# A nanobody against 6-carboxy-5,6,7,8-tetrahydropterin synthase

A helical glutamine sits at the center of this site on bacterial 6-carboxy-5,6,7,8-tetrahydropterin synthase, within reach of all three CDRs of a 119-residue nanobody. Every structure and binding effect described here is computed rather than measured.

Target: MAGTQVMRKVKVEGGYLNFSSAHFITYSGKCERLHGHNYGVLVEVEGELGSDGLVFDFTILKKRTKEICQQLDHRFLLPVRNPHLELTRSSDGWEVRFRERRYVFPHSDVVELPIENSTSELLAQYICEKLCQVLEEYPTAGLRSIMVGVEEAPTQMAFYRQELHL

Starting nanobody: EVQLVESGGGLVQPGGSLRLSCAASGFTLSRFDMSWVRQAPGKGLEWVSYITGFRGETNYADSVKGRFTISRDNSKNTLYLQMNSLRAEDTASYYCAREDPLTGLLDVWGQGTLVTVSS

The two are predicted to dock like this:
């Protein structure tokens, strides 16, 4: 079994893997004021070399990650599973309430995320899971894991890693 | 090739139960949002239930809440719909379907299994 114990890593990052979004999180009985970040995204895959000497095609990894980032870009990140927000969908858009605060967003300004909070940790998990789904159409038999990093500010990066081999 | 195959339909009396199965091949079922959708004779499609990829969170149409349960078995790559307290209005062809992760549309469908609820 040539190369069985030799794991290799491939990483994509850079200015083209990013999204700029508005959000707030809830914590400790509070809700942040509406604000935004220019999020950076990093993807690392780990696995064995295939017969052509590749762990995974960089071009595919970049393209599919960019597509996911584009769905988040220039959107309000709506955490539809948040237990502390009152969320109402209507024909005009979304109404989001926290106590006395009320926000109304057009549908086109919102991306609905199946997460509890739009923290960097949960965004990393969301992006990683989406990437795992999207990559199912490609050869991934030699891949061990996919890891996504989300950076909301310099030196503030959160990671999520999904194992692919079972 | 990506494929979904439903089974478990049949004739059942009102108040009875059936369990539908949907065997998936060509993809890892537990990673995708999966739905059950039904179509009564001569009617349009009606969404019944879904289970999310990864976390496995479930949701149900009001018409079936408390009577139907969606579940999956990752080791068998199979989706289930347990249908209890069946009523005549549950008569339909039942389809399982996979959601495309980028478009949100149901992109892969099974061929359906017929459930008939009658005395």

Numbering is sequential along each chain, with no antibody scheme. The glutamine is the target's Gln133, flanked on its helix by Glu129, Lys130, Cys132, Val134 and Glu136. The nanobody's CDR1 meets the Glu136 end, CDR2 reaches out to the target's loop residues Arg81 and Glu116, and CDR3 lies over Val134. Each variant is built on the working design, the best so far, and compared with it. Mutations are always in the nanobody, and their contact partners in the target.

## 1. Glu99Lys

Glu99, in CDR3, has no steady contact with the target. Reversing its charge raises predicted affinity greatly, and this becomes the working design. Lys99 makes no steady contact either, so the cause may be indirect, perhaps loop shape or less repulsion from the site's glutamates.

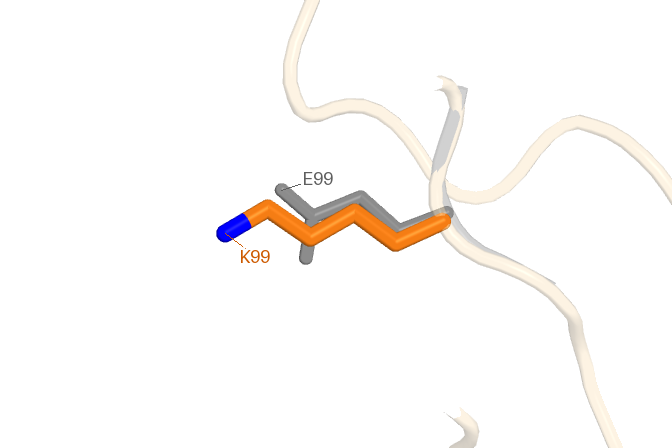
Glu99Lys, with the old side chain gray and the new one orange; target residues, blue in these close-ups, are too distant to appear. Here and below, any dashes link polar atoms that lie close in one sampled model; the text counts only contacts that most of the models share.

## 2. Phe32Tyr + Glu57Asp + Pro101Glu

Phe32 rests against Gln133 and Glu136, and Glu57 forms a salt bridge with Arg81. Pro101 covers Gln133 and Val134 while its backbone hydrogen-bonds to Lys130. The predicted effect is strongly negative. No reliable complex emerges, and the three mutations cannot be separated here.

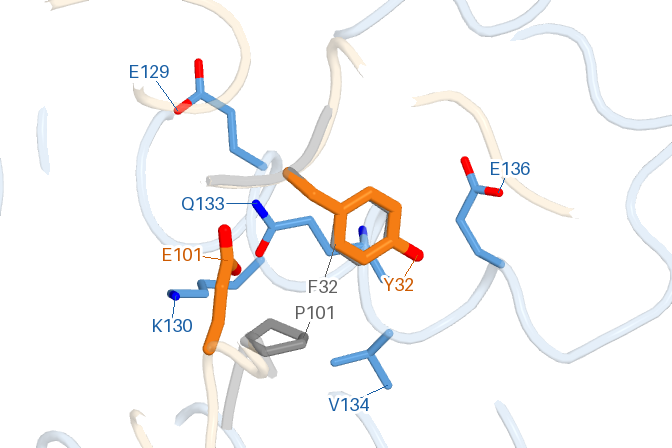
Pro101Glu and Phe32Tyr, overlaid on the earlier pose near Lys130, Gln133, Val134 and Glu136.

## 3. Arg31Gly + Phe54Tyr + Leu102Phe

Arg31 pairs with Glu136, and Phe54 lies against Glu129, Gln133 and Gln162. Leu102 touches Val134 and makes a backbone hydrogen bond to Gln71. Predicted affinity falls steeply. With all three loops altered and the docking uncertain, no single cause stands out.

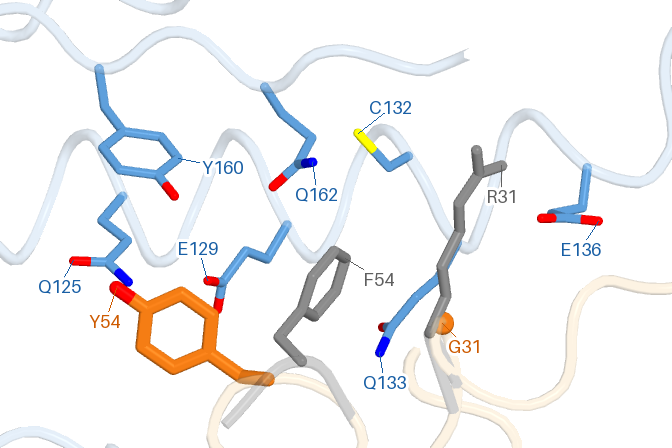
Phe54Tyr and Arg31Gly, overlaid on the earlier pose near Glu129, Gln133, Glu136 and Gln162.

## 4. Phe54Tyr

Here the only change is a hydroxyl on the CDR2 ring that contacts Glu129, Gln133 and Gln162. The variant is predicted to bind more weakly and is set aside. Tyr54 gains a hydrogen bond to the Glu129 backbone but loses Gln162, so the new bond may not repay the lost packing.

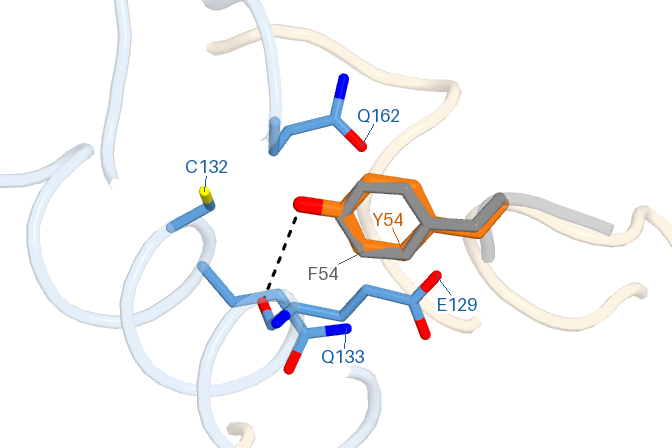
Phe54Tyr beside Glu129, Cys132, Gln133 and Gln162.

## 5. Arg31Phe + Phe32Tyr + Glu57Tyr

Arg31 and Glu57 supply salt bridges to Glu136 and Arg81, while Phe32 leans on Gln133 and Glu136. This combination is predicted to diminish binding severely, leaving no trustworthy pose. Losing two ion pairs could matter, but Phe32Tyr, shared with variant 2, is also a suspect.

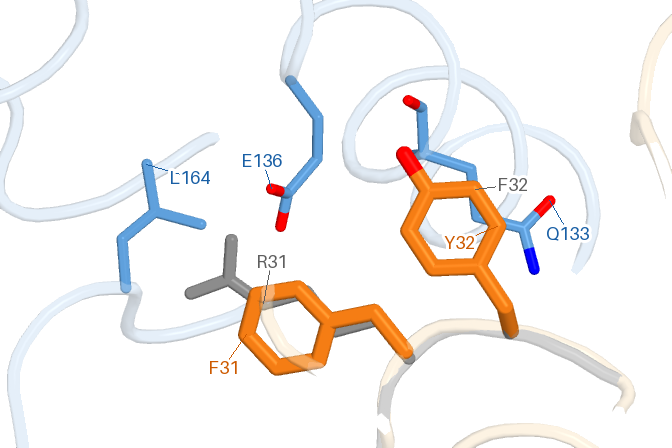
Arg31Phe and Phe32Tyr, overlaid on the earlier pose near Gln133, Glu136 and Leu164.

## 6. Phe32Tyr

Now the CDR1 ring against Gln133 and Glu136 changes alone. Predicted affinity decreases sharply, and the nanobody has no settled placement. The position may lack room for the hydroxyl, or a partner for it. This mutation could by itself account for variants 2 and 5, which therefore say little about their other changes.

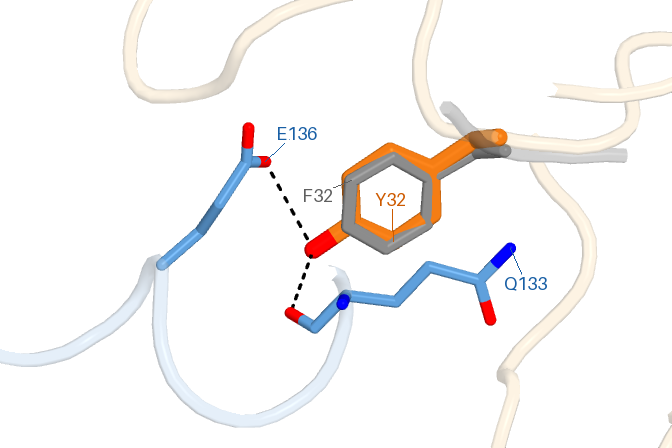
Phe32Tyr with Gln133 and Glu136.

## 7. Phe32Met

The same ring, beside Gln133 and Glu136, gives way to a flexible, unbranched side chain. Predicted affinity increases, and Met32 joins the working design. It keeps both partners, while the rest of the interface adjusts: Asp33 hydrogen-bonds to Gln133, Phe54 trades Gln133 for Cys132, and Leu102 reaches Glu67. A slimmer nonpolar residue probably lets the loops settle better, consistent with tyrosine being too large.

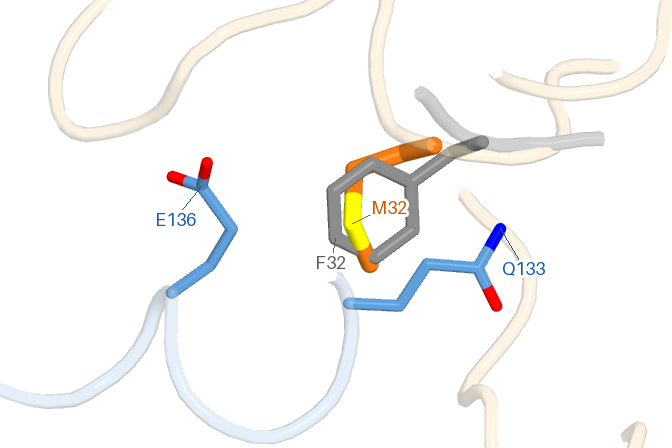
Phe32Met with Gln133 and Glu136.

## 8. Thr28Tyr + Gly53Lys + Pro101Glu

Thr28 hydrogen-bonds to Glu136 through both backbone and side chain, Gly53 grazes Gln133, and Pro101 sits on Gln133 and Val134. The variant is predicted to bind far more weakly, with no dependable pose. Two small residues grow and a proline becomes charged, any of which might disturb the fit.

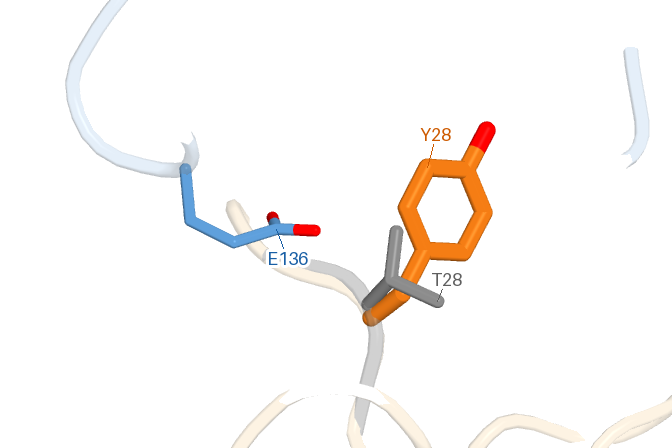
Thr28Tyr, overlaid on the earlier pose near Glu136.

## 9. Phe54Ile + Arg55Tyr + Pro101Tyr

Phe54 now contacts Glu129, Cys132 and Gln162, Arg55 pairs with Glu116, and Pro101 anchors CDR3 at Lys130, Gln133 and Val134. Predicted affinity drops a long way, and the binding mode is unresolved. An aromatic contact, a salt bridge and a loop constraint go together, so their costs remain unknown.

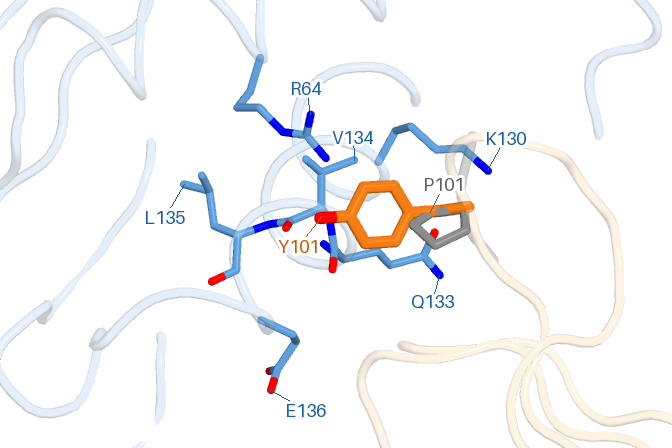
Pro101Tyr, overlaid on the earlier pose near Lys130, Gln133 and Val134.

## 10. Thr28Leu + Gly53Tyr + Pro101Leu

Larger, uncharged residues replace Thr28 at Glu136, Gly53 at Gln133, and Pro101 at Gln133 and Val134. The predicted effect is heavily negative, with no credible complex. These are the positions of variant 8, which suggests that size or backbone geometry matters at one or more of them, regardless of charge.

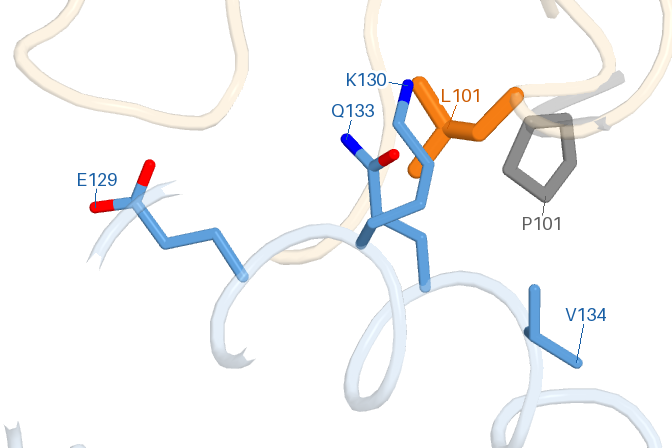
Pro101Leu, overlaid on the earlier pose near Glu129, Lys130, Gln133 and Val134.

## 11. Phe27Leu + Arg31Tyr + Asp33Leu

Within CDR1, Phe27 brushes Glu136, Arg31 contacts Gln133, Glu136 and Leu164, and Asp33 hydrogen-bonds to Gln133. Predicted affinity falls markedly, and the docking becomes unreliable. Leucine cannot make the aspartate's hydrogen bond, though either companion mutation could contribute.

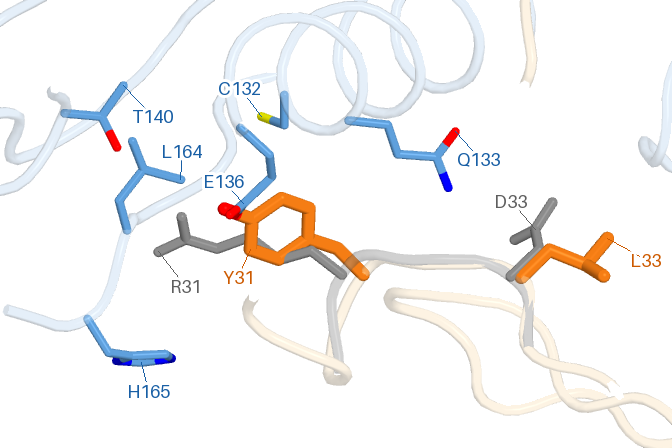
Arg31Tyr and Asp33Leu, overlaid on the earlier pose near Gln133, Glu136 and Leu164.

## 12. Asp33Tyr

Asp33, the hydrogen-bond partner of Gln133, is mutated alone. This is predicted to diminish binding drastically, and no convincing pose remains. A short polar group probably suits the glutamine's amide better than a bulky ring does.

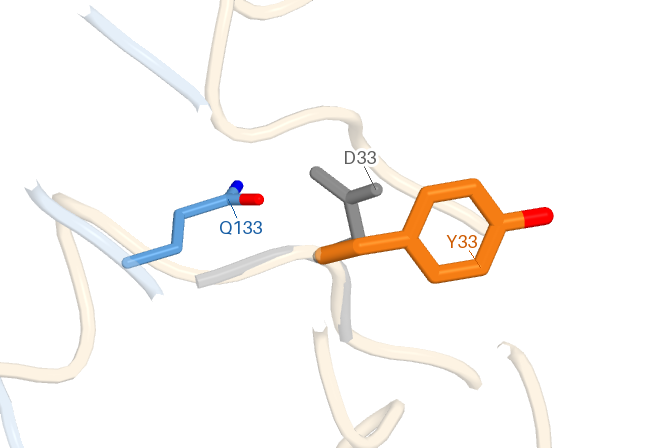
Asp33Tyr, overlaid on the earlier pose near Gln133.

## 13. Arg31Ile + Thr52Ser + Thr103Ser

Arg31 has its Glu136 salt bridge, a backbone bond to Gln133 and contact with Leu164. Thr52 only skims Arg81, and Thr103 has no stable partner. The trio is predicted to boost binding, and all three are carried forward.

Ile31 keeps the backbone bond and nestles against Cys132 and Glu136, while neither serine holds a contact. The gain comes even though Thr28 loses its side-chain bond to Glu136 and Arg55 sits near the like-charged Arg81. Nonpolar packing may compensate for the salt bridge, but the credit belongs to the set.

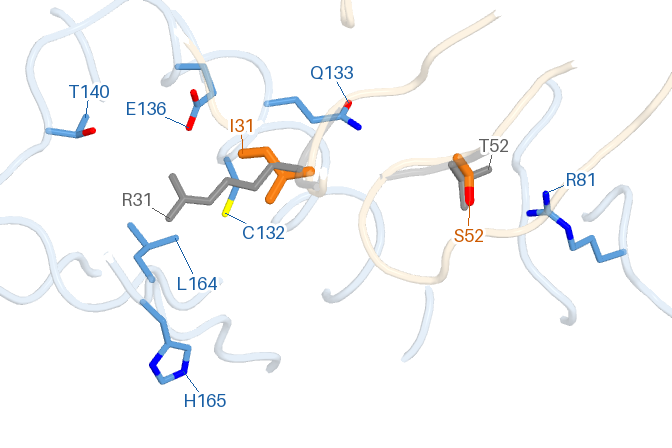
Arg31Ile and Thr52Ser, with Arg81, Cys132, Gln133, Glu136 and Leu164.

## 14. Gly53Arg

Gly53, in CDR2, makes only glancing contact with Gln133. With arginine there, predicted affinity decreases greatly and the pose is in doubt. There may be no space for a large side chain, or the loop may need glycine's flexibility. Either would also fit variants 8 and 10.

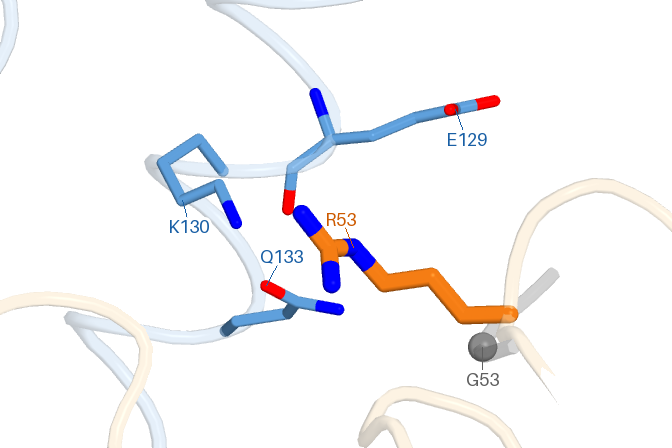
Gly53Arg, overlaid on the earlier pose near Glu129, Lys130 and Gln133.

## 15. Asp33Trp + Phe54Gln + Leu102Arg

Asp33 bonds to Gln133, Phe54 covers Glu129, Cys132 and Gln162, and Leu102 lies against Glu67 and Val134. The variant is predicted to bind much more weakly, without a well-defined complex. Bulk at position 33 echoes variant 12, although making two hydrophobic contact residues polar may add to the loss.

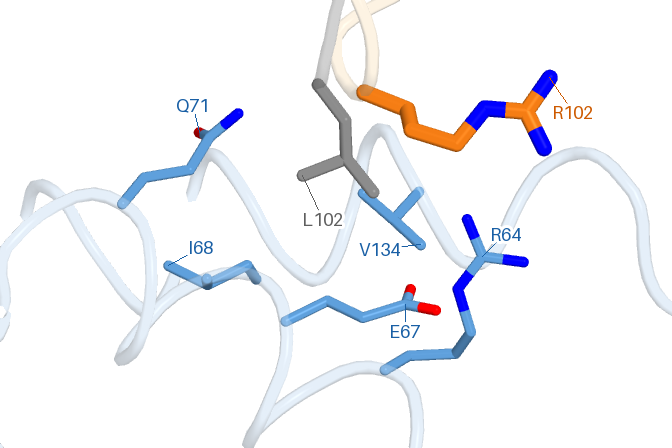
Leu102Arg, overlaid on the earlier pose near Glu67, Gln71 and Val134.

## 16. Phe54Trp

A larger aromatic replaces the ring lying on Glu129, Cys132 and Gln162. Predicted affinity is essentially unchanged, so Phe54 stays. Trp54 keeps all three partners and hydrogen-bonds to the Glu129 backbone, and Thr28 regains its side-chain bond to Glu136. The contacts do not explain why this yields no gain. Retaining Gln162 may distinguish tryptophan from tyrosine, although they were tried in different backgrounds.

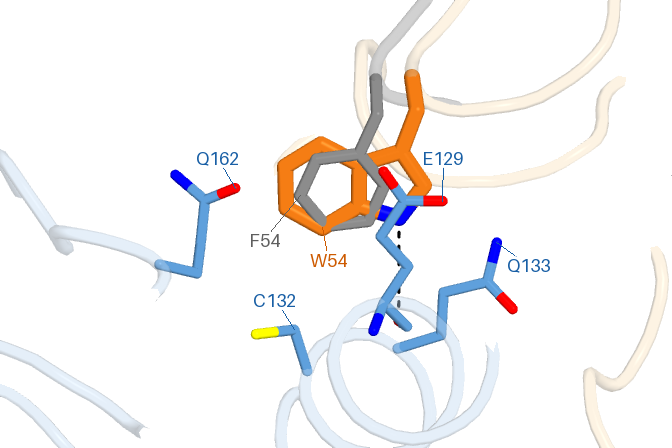
Phe54Trp beside Glu129, Cys132, Gln133 and Gln162.

## The resulting design

The best design is variant 13, carrying Arg31Ile + Phe32Met + Thr52Ser + Glu99Lys + Thr103Ser. It is predicted to bind far more tightly than the starting nanobody, with a confidently modelled interface.

Final nanobody: EVQLVESGGGLVQPGGSLRLSCAASGFTLSIMDMSWVRQAPGKGLEWVSYISGFRGETNYADSVKGRFTISRDNSKNTLYLQMNSLRAEDTASYYCARKDPLSGLLDVWGQGTLVTVSS

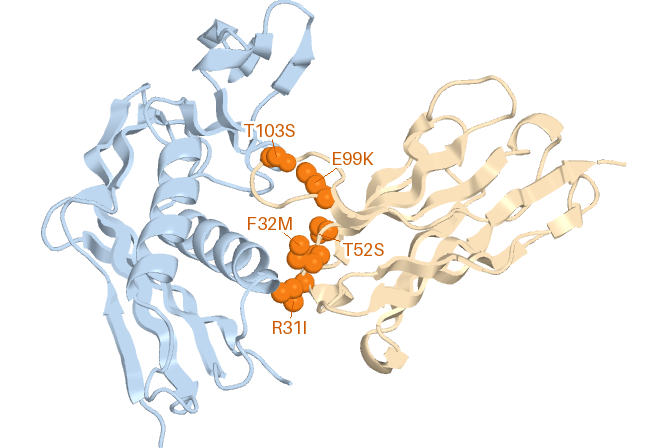
The final complex, with the target pale blue, the nanobody pale orange and the mutated side chains as orange spheres.

## What this target wants

The predictions favor a close fit around the target's Gln133. On the nanobody, that means a flexible nonpolar methionine at 32, a short polar aspartate at 33, glycine at 53, and phenylalanine or tryptophan at 54. Isoleucine suits position 31, though it was tested only alongside the two serines. Lysine is strongly preferred to glutamate at 99, despite making no steady contact.

The modelled interface also rests on the nanobody's Pro101 and Leu102 over Val134, the backbone bond from Thr28 to Glu136, and salt bridges from Arg55 to Glu116 and Glu57 to Arg81. None of these nanobody residues was mutated alone, so keeping them is prudent rather than shown to be necessary.

The predictions argue against tyrosine at 32, 33 or 54, against large side chains at 53, and against assuming that an extra hydrogen bond means tighter binding.